# Tuning a nanobody against a YceD family protein

The target is a YceD family protein from Phenylobacterium sp.

Target sequence: MSDPWNRIVKLHEVSRGPLKLTLEAGGAERADIARRLDLESLSSFRAEIVAAPWLDGLELSGRFDATVEQICGVSLEPFEASVTGDIAVRIVPAGSAHAPPPEEGDLEFDADSPDAPDVIADDAVNIAEYLVEHLSLELDPFPRKPGVTFDYAPPTEGLSPFAALRKLVEPKA

Starting nanobody, numbered sequentially: EVQLVESGGGLVQAGGSLRLSCVASGIGSLSIVMAWYRQPPGNERDWVATIFPTGPTYADSVKGRFTVSRDNAKNTLYLQMNSLEPEDTATYYCWDIFGDIWGQGTLVTVSS

In silico complex, binder last:
């Protein structure tokens, strides 16, 4: 059974100004997120978010923290890591005059231009899905347990076949 | 603890301008998201503007007339109010949203 994390804000909820939201994923929701993000576990995932009116849509701004368990790519042991990140997303409804179609905009990103807003199909924004997406972007793609390195030296007990072969191919001086 | 103190309110004639300031004092600084609200006499507090790191957003009733800005070096939030109307008469408050801290307010009266 899927238990996706949802926190829906409708556009009318911010019509009278910003909302401060504190979110925390529950056990079933964290299990679903861990499966989706290929984590061994997700023991906490919390956020403080402000949702405020922006044009005919809204803006999300805030921060999150999570405690994840991953498998060390070197030792293959599970380990915990703390992950933090920020959110800043602008959102408009479908049909908004501020929703740029792809062909109207320059496909090159100007360093001085703000990112185009996301477009939603109706009047509702799922803040939790934005949080999961941003958590995914903050994960280390090559997780390593602290104190473990990749430069493993081979054992020197007895001669390896490569050591013996190397002596045979050494150049003659 | 951070405390917020608004200033710059007063009596102004319709069509005039005022600049409000909100100064954070004590330990700490303004949060990354700050807002202005106003409470007209005998009414509920209404949202005026919010400022994010990405820029400001405004209530429809003040768009084009009010400009919010901040000076982080001075730990100060500003509200420039132009083309004031009698309907802008209110006590104006700043709000540090993440800190959930309000100022004491500054009264703006716009006479016709």
């Amino acid at each position: 059974m899927s238990d996706p994390w949802n926190r829906i804000v409708k556009l009318h909820e911010v019509s009278r100004g910003p909302l401060k939201l504190t979110l925390e994923a529950g056990g079933a929701e964290r299990a679903d997120i861990a499966r989706r993000l290929d984590l061994e576990s997700l023991s906490s995932f919390r956020a403080e978010i402000v949702a405020a009116p922006w044009l005919d849509g809204l803006e999300l701004s805030g921060r999150f923290d999570a405690t994840v368990e991953q498998i060390c790519g070197v030792s293959l042991e599970p380990f915990e890591a703390s992950v933090t990140g920020d959110i800043a997303v602008r959102i408009v409804p479908a049909g908004s005059a501020h929703a740029p179609p792809p062909e109207e905009g320059d496909l090159e990103f100007d360093a001085d231009s703000p990112d185009a807003p996301d477009v939603i199909a109706d009047d509702a924004v799922n803040i939790a899905e934005y949080l999961v997406e941003h958590l995914s972007l903050e994960l280390d793609p090559f997780p390593r347990k602290p104190g473990v390195t990749f430069d493993y030296a081979p054992p020197t007990e007895g001669l390896s076949p490569f050591a013996a072969l190397r002596k045979l191919v050494e150049p003659k001086a | 603890e951070v405390q917020l103190v608004e200033s710059g309110g007063g009596l102004v004639q319709a069509g005039g301008s005022l600049r409000l300031s909100c100064v954070a004092s004590g330990i700490g600084s303004l949060s990354i998201v700050m807002a202005w609200y106003r409470q007209p006499p005998g009414n509920e507090r209404d949202w005026v503007a919010t400022i994010f790191p990405t820029g400001p957003t405004y209530a429809d009733s003040v768009k084009g007339r009010f400009t919010v800005s901040r000076d982080n070096a001075k730990n100060t939030l500003y509200l420039q109010m132009n083309s004031l109307e009698p309907e802008d008469t209110a006590t104006y408050y700043c709000w540090d949203i993440f800190g959930d801290i309000w100022g004491q307010g500054t009264l703006v009266t716009v006479s016709s």

All structures and outcomes here are computed predictions, not laboratory measurements.

## 1. T50A and P53Y

Problem: What happens to binding with T50A and P53Y?

Solution: It likely goes down. In the binder's CDR2, position 50 grazes target Pro18 either way, while position 53 trades a faint contact with target Ser61 for one with Ala88. These small shifts don't explain the decline.

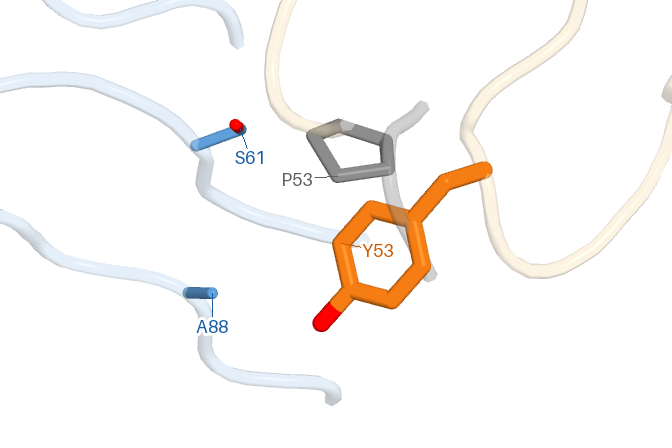
P53Y near Ser61 and Ala88, with the old side chain gray, the new one orange and target residues blue. The close-ups each come from a single predicted structure, whose polar contacts are dashed; a bond that most other predictions lack is treated as absent in the text.

## 2. F52I and T54R

Problem: How would you describe the impact of F52I and T54R on binding?

Solution: Negative, most likely. In CDR2, Phe52 covers target Val50, Ala52, Glu59 and Ser61, but isoleucine reaches only Glu59. Arg54 loses threonine's hydrogen bonds to target Glu59 and Arg90, and brings a positive charge beside Arg90. Either mutation could be responsible.

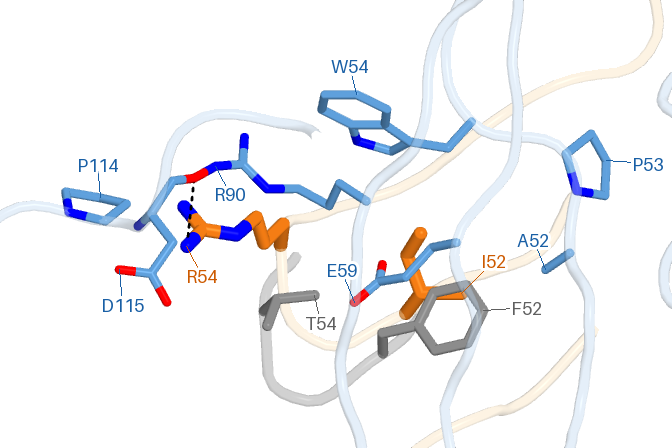
F52I and T54R with target Ala52, Glu59 and Arg90.

## 3. V33M and F98L

Problem: Do V33M and F98L leave affinity intact?

Solution: No, predicted affinity drops. Met33 in CDR1 sits more firmly against target Val50 and Ser61, but binder Phe52 loses Glu59 and Ser61. In CDR3, Leu98 keeps the backbone hydrogen bond to target Lys20 while giving up phenylalanine's packing against Glu48, Ile49, Val50 and Gly62. The lost packing may outweigh the gain.

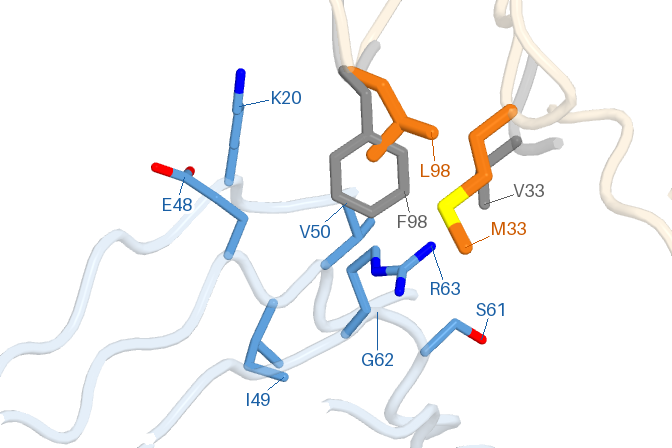
V33M and F98L with target Lys20, Glu48, Val50 and Ser61.

## 4. T57S and I97V

Problem: Should I expect T57S and I97V to boost binding?

Solution: No, expect a decline. Ser57 in CDR2 still hydrogen-bonds to the backbone of target Pro53, but no longer nestles against Pro53 and Trp54. Val97 in CDR3 keeps target Val50 and loses Pro18 and Lys20. Both side chains shrink, so thinner packing is a plausible cause.

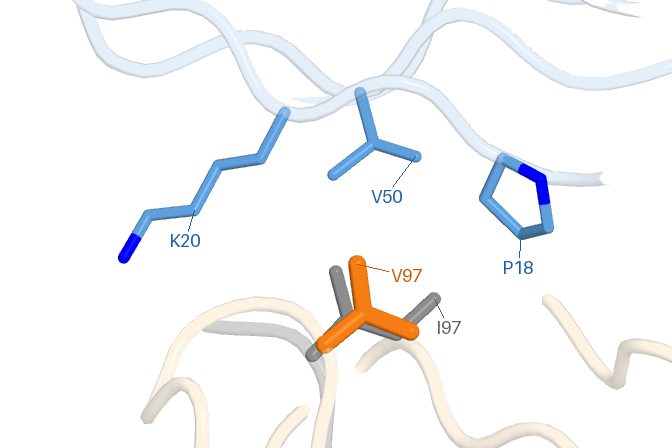
I97V with target Pro18, Lys20 and Val50.

## 5. F52Y

Problem: What happens to binding in the F52Y variant?

Solution: It likely falls sharply. The binder can no longer be placed reliably on the target. Tyrosine adds only a hydroxyl, which suggests little spare room where the ring meets target Val50, Ala52, Glu59 and Ser61.

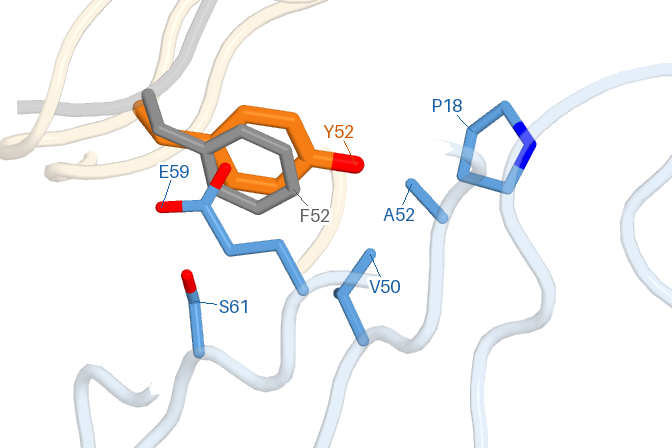
F52Y with target Val50, Ala52, Glu59 and Ser61.

## 6. T54L

Problem: How would you describe the impact of T54L on binding?

Solution: Negligible, most likely. Leucine gives up threonine's side-chain hydrogen bonds, keeps the backbone bond to target Arg90, and rests against Glu59, Ala88 and Arg90. Binder Val33 also settles onto target Val50, and Ile97 gains a backbone bond to target Lys20. Gains and losses seem to cancel, so Thr54 stays.

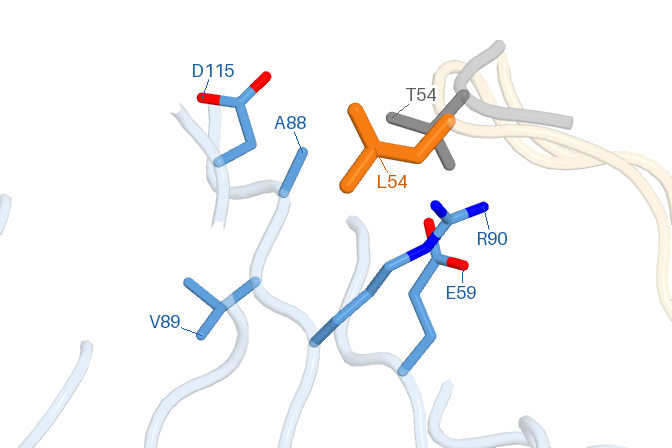
T54L with target Glu59, Ala88 and Arg90.

## 7. W95F

Problem: Does W95F leave affinity intact?

Solution: Yes, predicted affinity is about the same. Trp95 in CDR3 only brushes target Pro18, and phenylalanine makes no lasting contact, so there is probably little to lose. The starting design remains the running best.

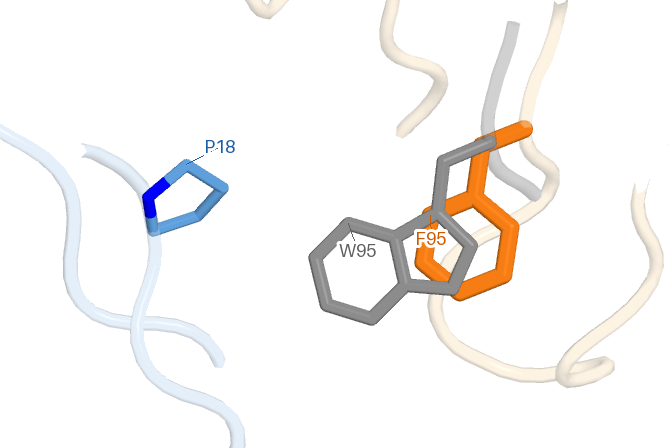
W95F beside target Pro18.

## 8. G55N

Problem: Should I expect G55N to boost binding?

Solution: No, expect a decline. Gly55 in CDR2 has no stable partner, and asparagine merely skims target Trp54 and Arg90. The contacts don't explain the loss, though the loop may need glycine's backbone freedom.

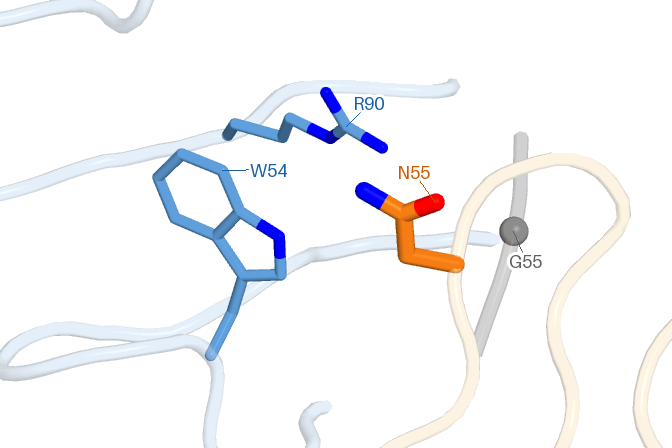
G55N near target Trp54 and Arg90.

## 9. V33I and F52Y

Problem: What happens to binding with V33I and F52Y?

Solution: It likely drops steeply. Val33 lies lightly against target Val50 and Ser61, which Phe52 also touches, and enlarging both leaves no trustworthy binding pose. F52Y does this alone, so we learn little about V33I.

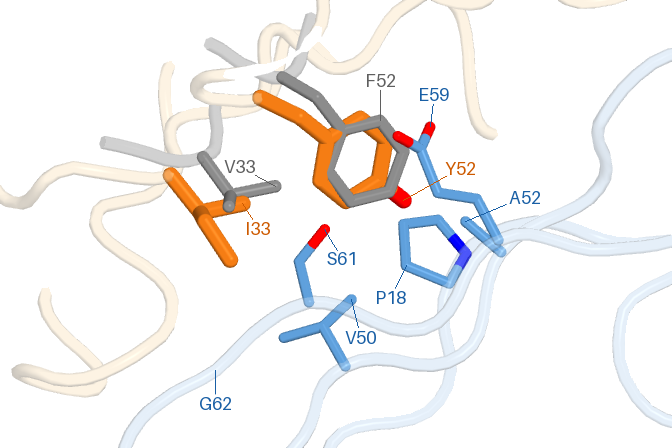
V33I and F52Y with target Val50, Ala52, Glu59 and Ser61.

## 10. F98Y

Problem: How would you describe the impact of F98Y on binding?

Solution: Negative, most likely. Tyrosine keeps most of phenylalanine's contacts and adds hydrogen bonds to the backbone of target Ser61 and Gly62, but loses Ile49. The new bonds may not repay the cost of burying a hydroxyl and shifting the ring.

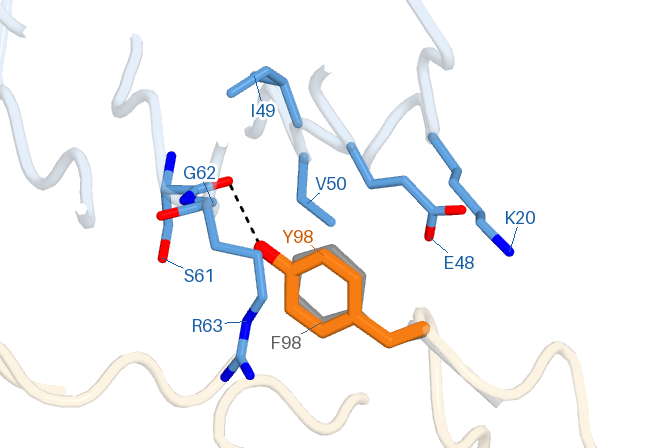
F98Y with target Ile49, Ser61 and Gly62.

## 11. I97W

Problem: Does I97W leave affinity intact?

Solution: No, predicted affinity plunges. Isoleucine fits against target Pro18, Lys20 and Val50, whereas tryptophan yields no dependable model of the complex. Its broad, rigid side chain is probably too large here.

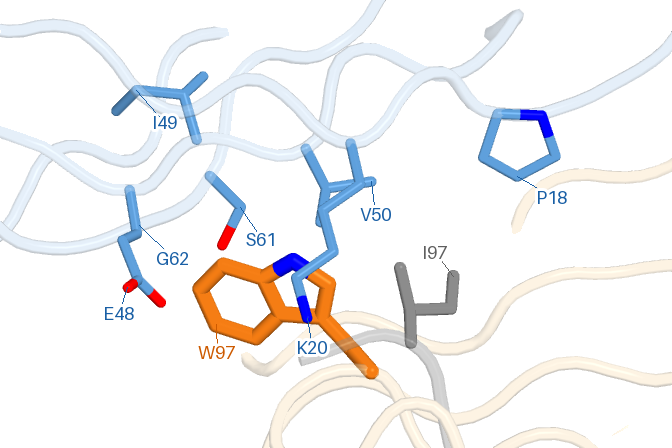
I97W with target Pro18, Lys20 and Val50.

## 12. F52S

Problem: Should I expect F52S to boost binding?

Solution: Yes, a boost is likely. Serine sheds the ring's packing and hydrogen-bonds to target Glu59, while binder Thr54 now also leans against Glu59. A small hydroxyl-bearing side chain may suit this carboxylate: isoleucine cannot make the bond, and tyrosine holds its hydroxyl much farther out. This candidate becomes the running best.

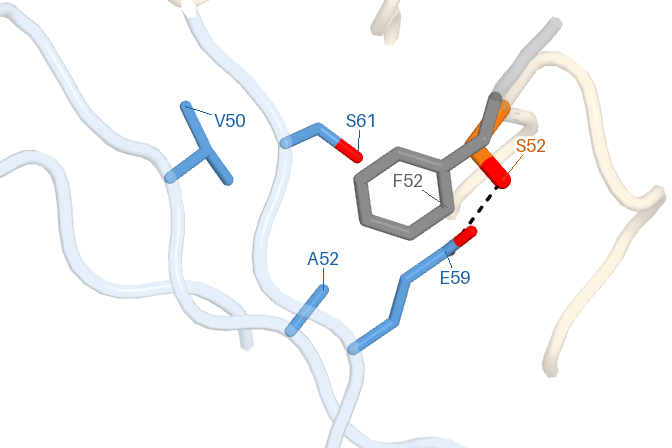
F52S with target Val50, Ala52, Glu59 and Ser61.

## 13. T54L alongside Ser52

Problem: What happens to binding when T54L joins the running best?

Solution: It likely goes up. In this background, Thr54 hydrogen-bonds to target Glu59 but no longer to Arg90. Leucine spreads across Glu59, Ala88, Val89 and Arg90 and restores the backbone bond to Arg90. Binder Val33 and Thr57 also gain packing with target Val50 and Trp54, respectively.

Why the difference from candidate 6? With Ser52 available to satisfy Glu59, threonine's hydroxyl may now be expendable. The running best carries F52S and T54L.

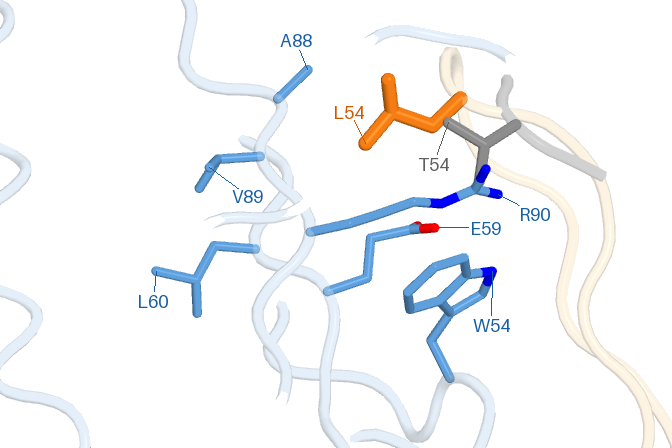
T54L with target Glu59, Ala88, Val89 and Arg90.

## 14. F98D

Problem: How would you describe the impact of F98D on binding?

Solution: Strongly negative, most likely. Aspartate loses the packing along target Glu48, Ile49, Val50 and Gly62, and the backbone bond to Lys20 fades to a glancing contact. A short, charged side chain cannot cover this surface, and Glu48 may repel it.

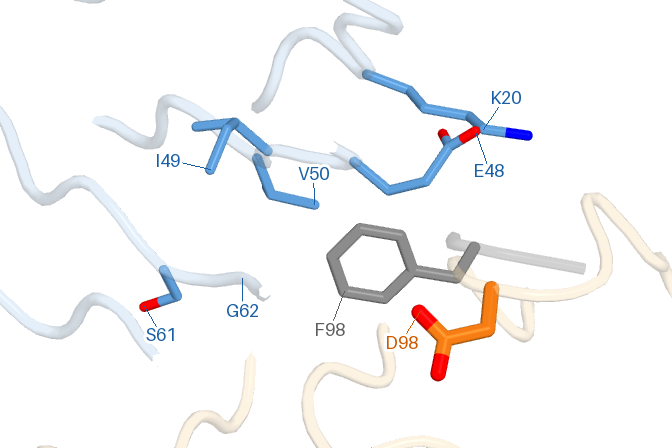
F98D with target Lys20, Glu48, Ile49 and Val50.

## 15. P53V and L54F

Problem: Do P53V and L54F leave affinity intact?

Solution: Yes, predicted affinity holds about level. Val53 lightly touches target Ser61 and Ala88, and Phe54 covers the same residues as leucine without the backbone bond to Arg90. Binder Val33 loses its packing with target Val50, and Thr57 its bond to target Pro53. The larger ring may compensate, but neither mutation is kept.

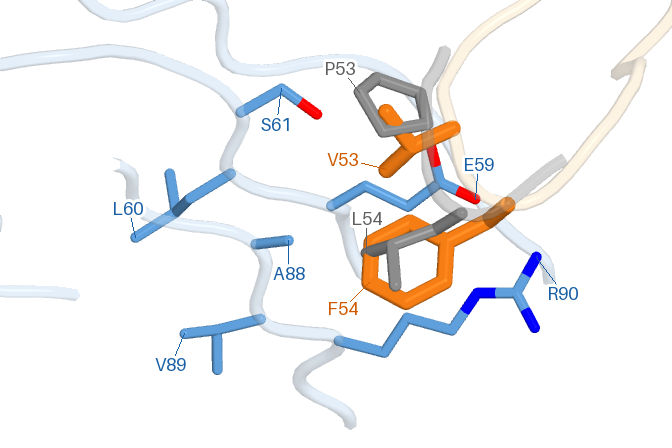
P53V and L54F with target Ser61, Ala88, Val89 and Arg90.

## 16. I32E and T57S

Problem: Should I expect I32E and T57S to boost binding?

Solution: Yes, a boost is likely. Ile32 in CDR1 only grazes target Gly62, and glutamate finds no regular partner. Ser57 preserves threonine's hydrogen bond to the backbone of target Pro53 and its contact with Trp54. These contacts don't explain the gain, and neither mutation is tested alone. Both join the running best.

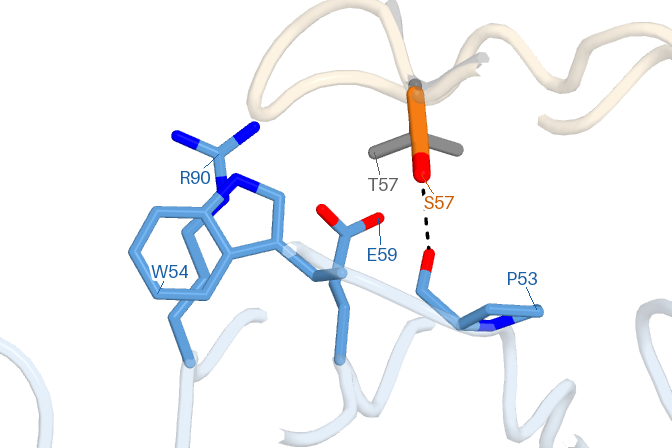
T57S with target Pro53 and Trp54.

## What this target wants

The best design overall carries I32E, F52S, T54L and T57S. It is predicted to bind far better than the start, with a confidently modelled interface.

Final sequence: EVQLVESGGGLVQAGGSLRLSCVASGIGSLSEVMAWYRQPPGNERDWVATISPLGPSYADSVKGRFTVSRDNAKNTLYLQMNSLEPEDTATYYCWDIFGDIWGQGTLVTVSS

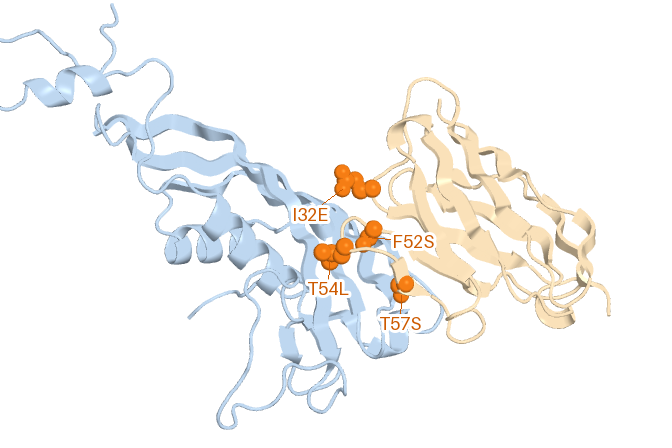
The final complex, target pale blue and binder pale orange, with mutated side chains as orange spheres.

In CDR2, the predictions favor a small hydrogen-bond donor, Ser52, facing target Glu59. With that in place, they favor hydrophobic Leu54 against target Glu59, Ala88, Val89 and Arg90. At binder position 57, serine or threonine supplies a hydroxyl for the backbone of target Pro53.

In CDR3, they favor Phe98 lying across the target's strands at Glu48, Ile49, Val50 and Gly62, with its backbone bonded to Lys20, and medium-sized Ile97 against target Pro18 and Val50. Binder Val33 also covers target Val50, while framework Trp47, never varied, meets the target's loop residues Gly17 and Pro18, along with Pro53.

The predictions argue most strongly against the binder mutations F52Y, I97W and F98D, and also disfavor F98Y and G55N. A positive charge beside target Arg90 is suspect too, though it appears only in a double mutant.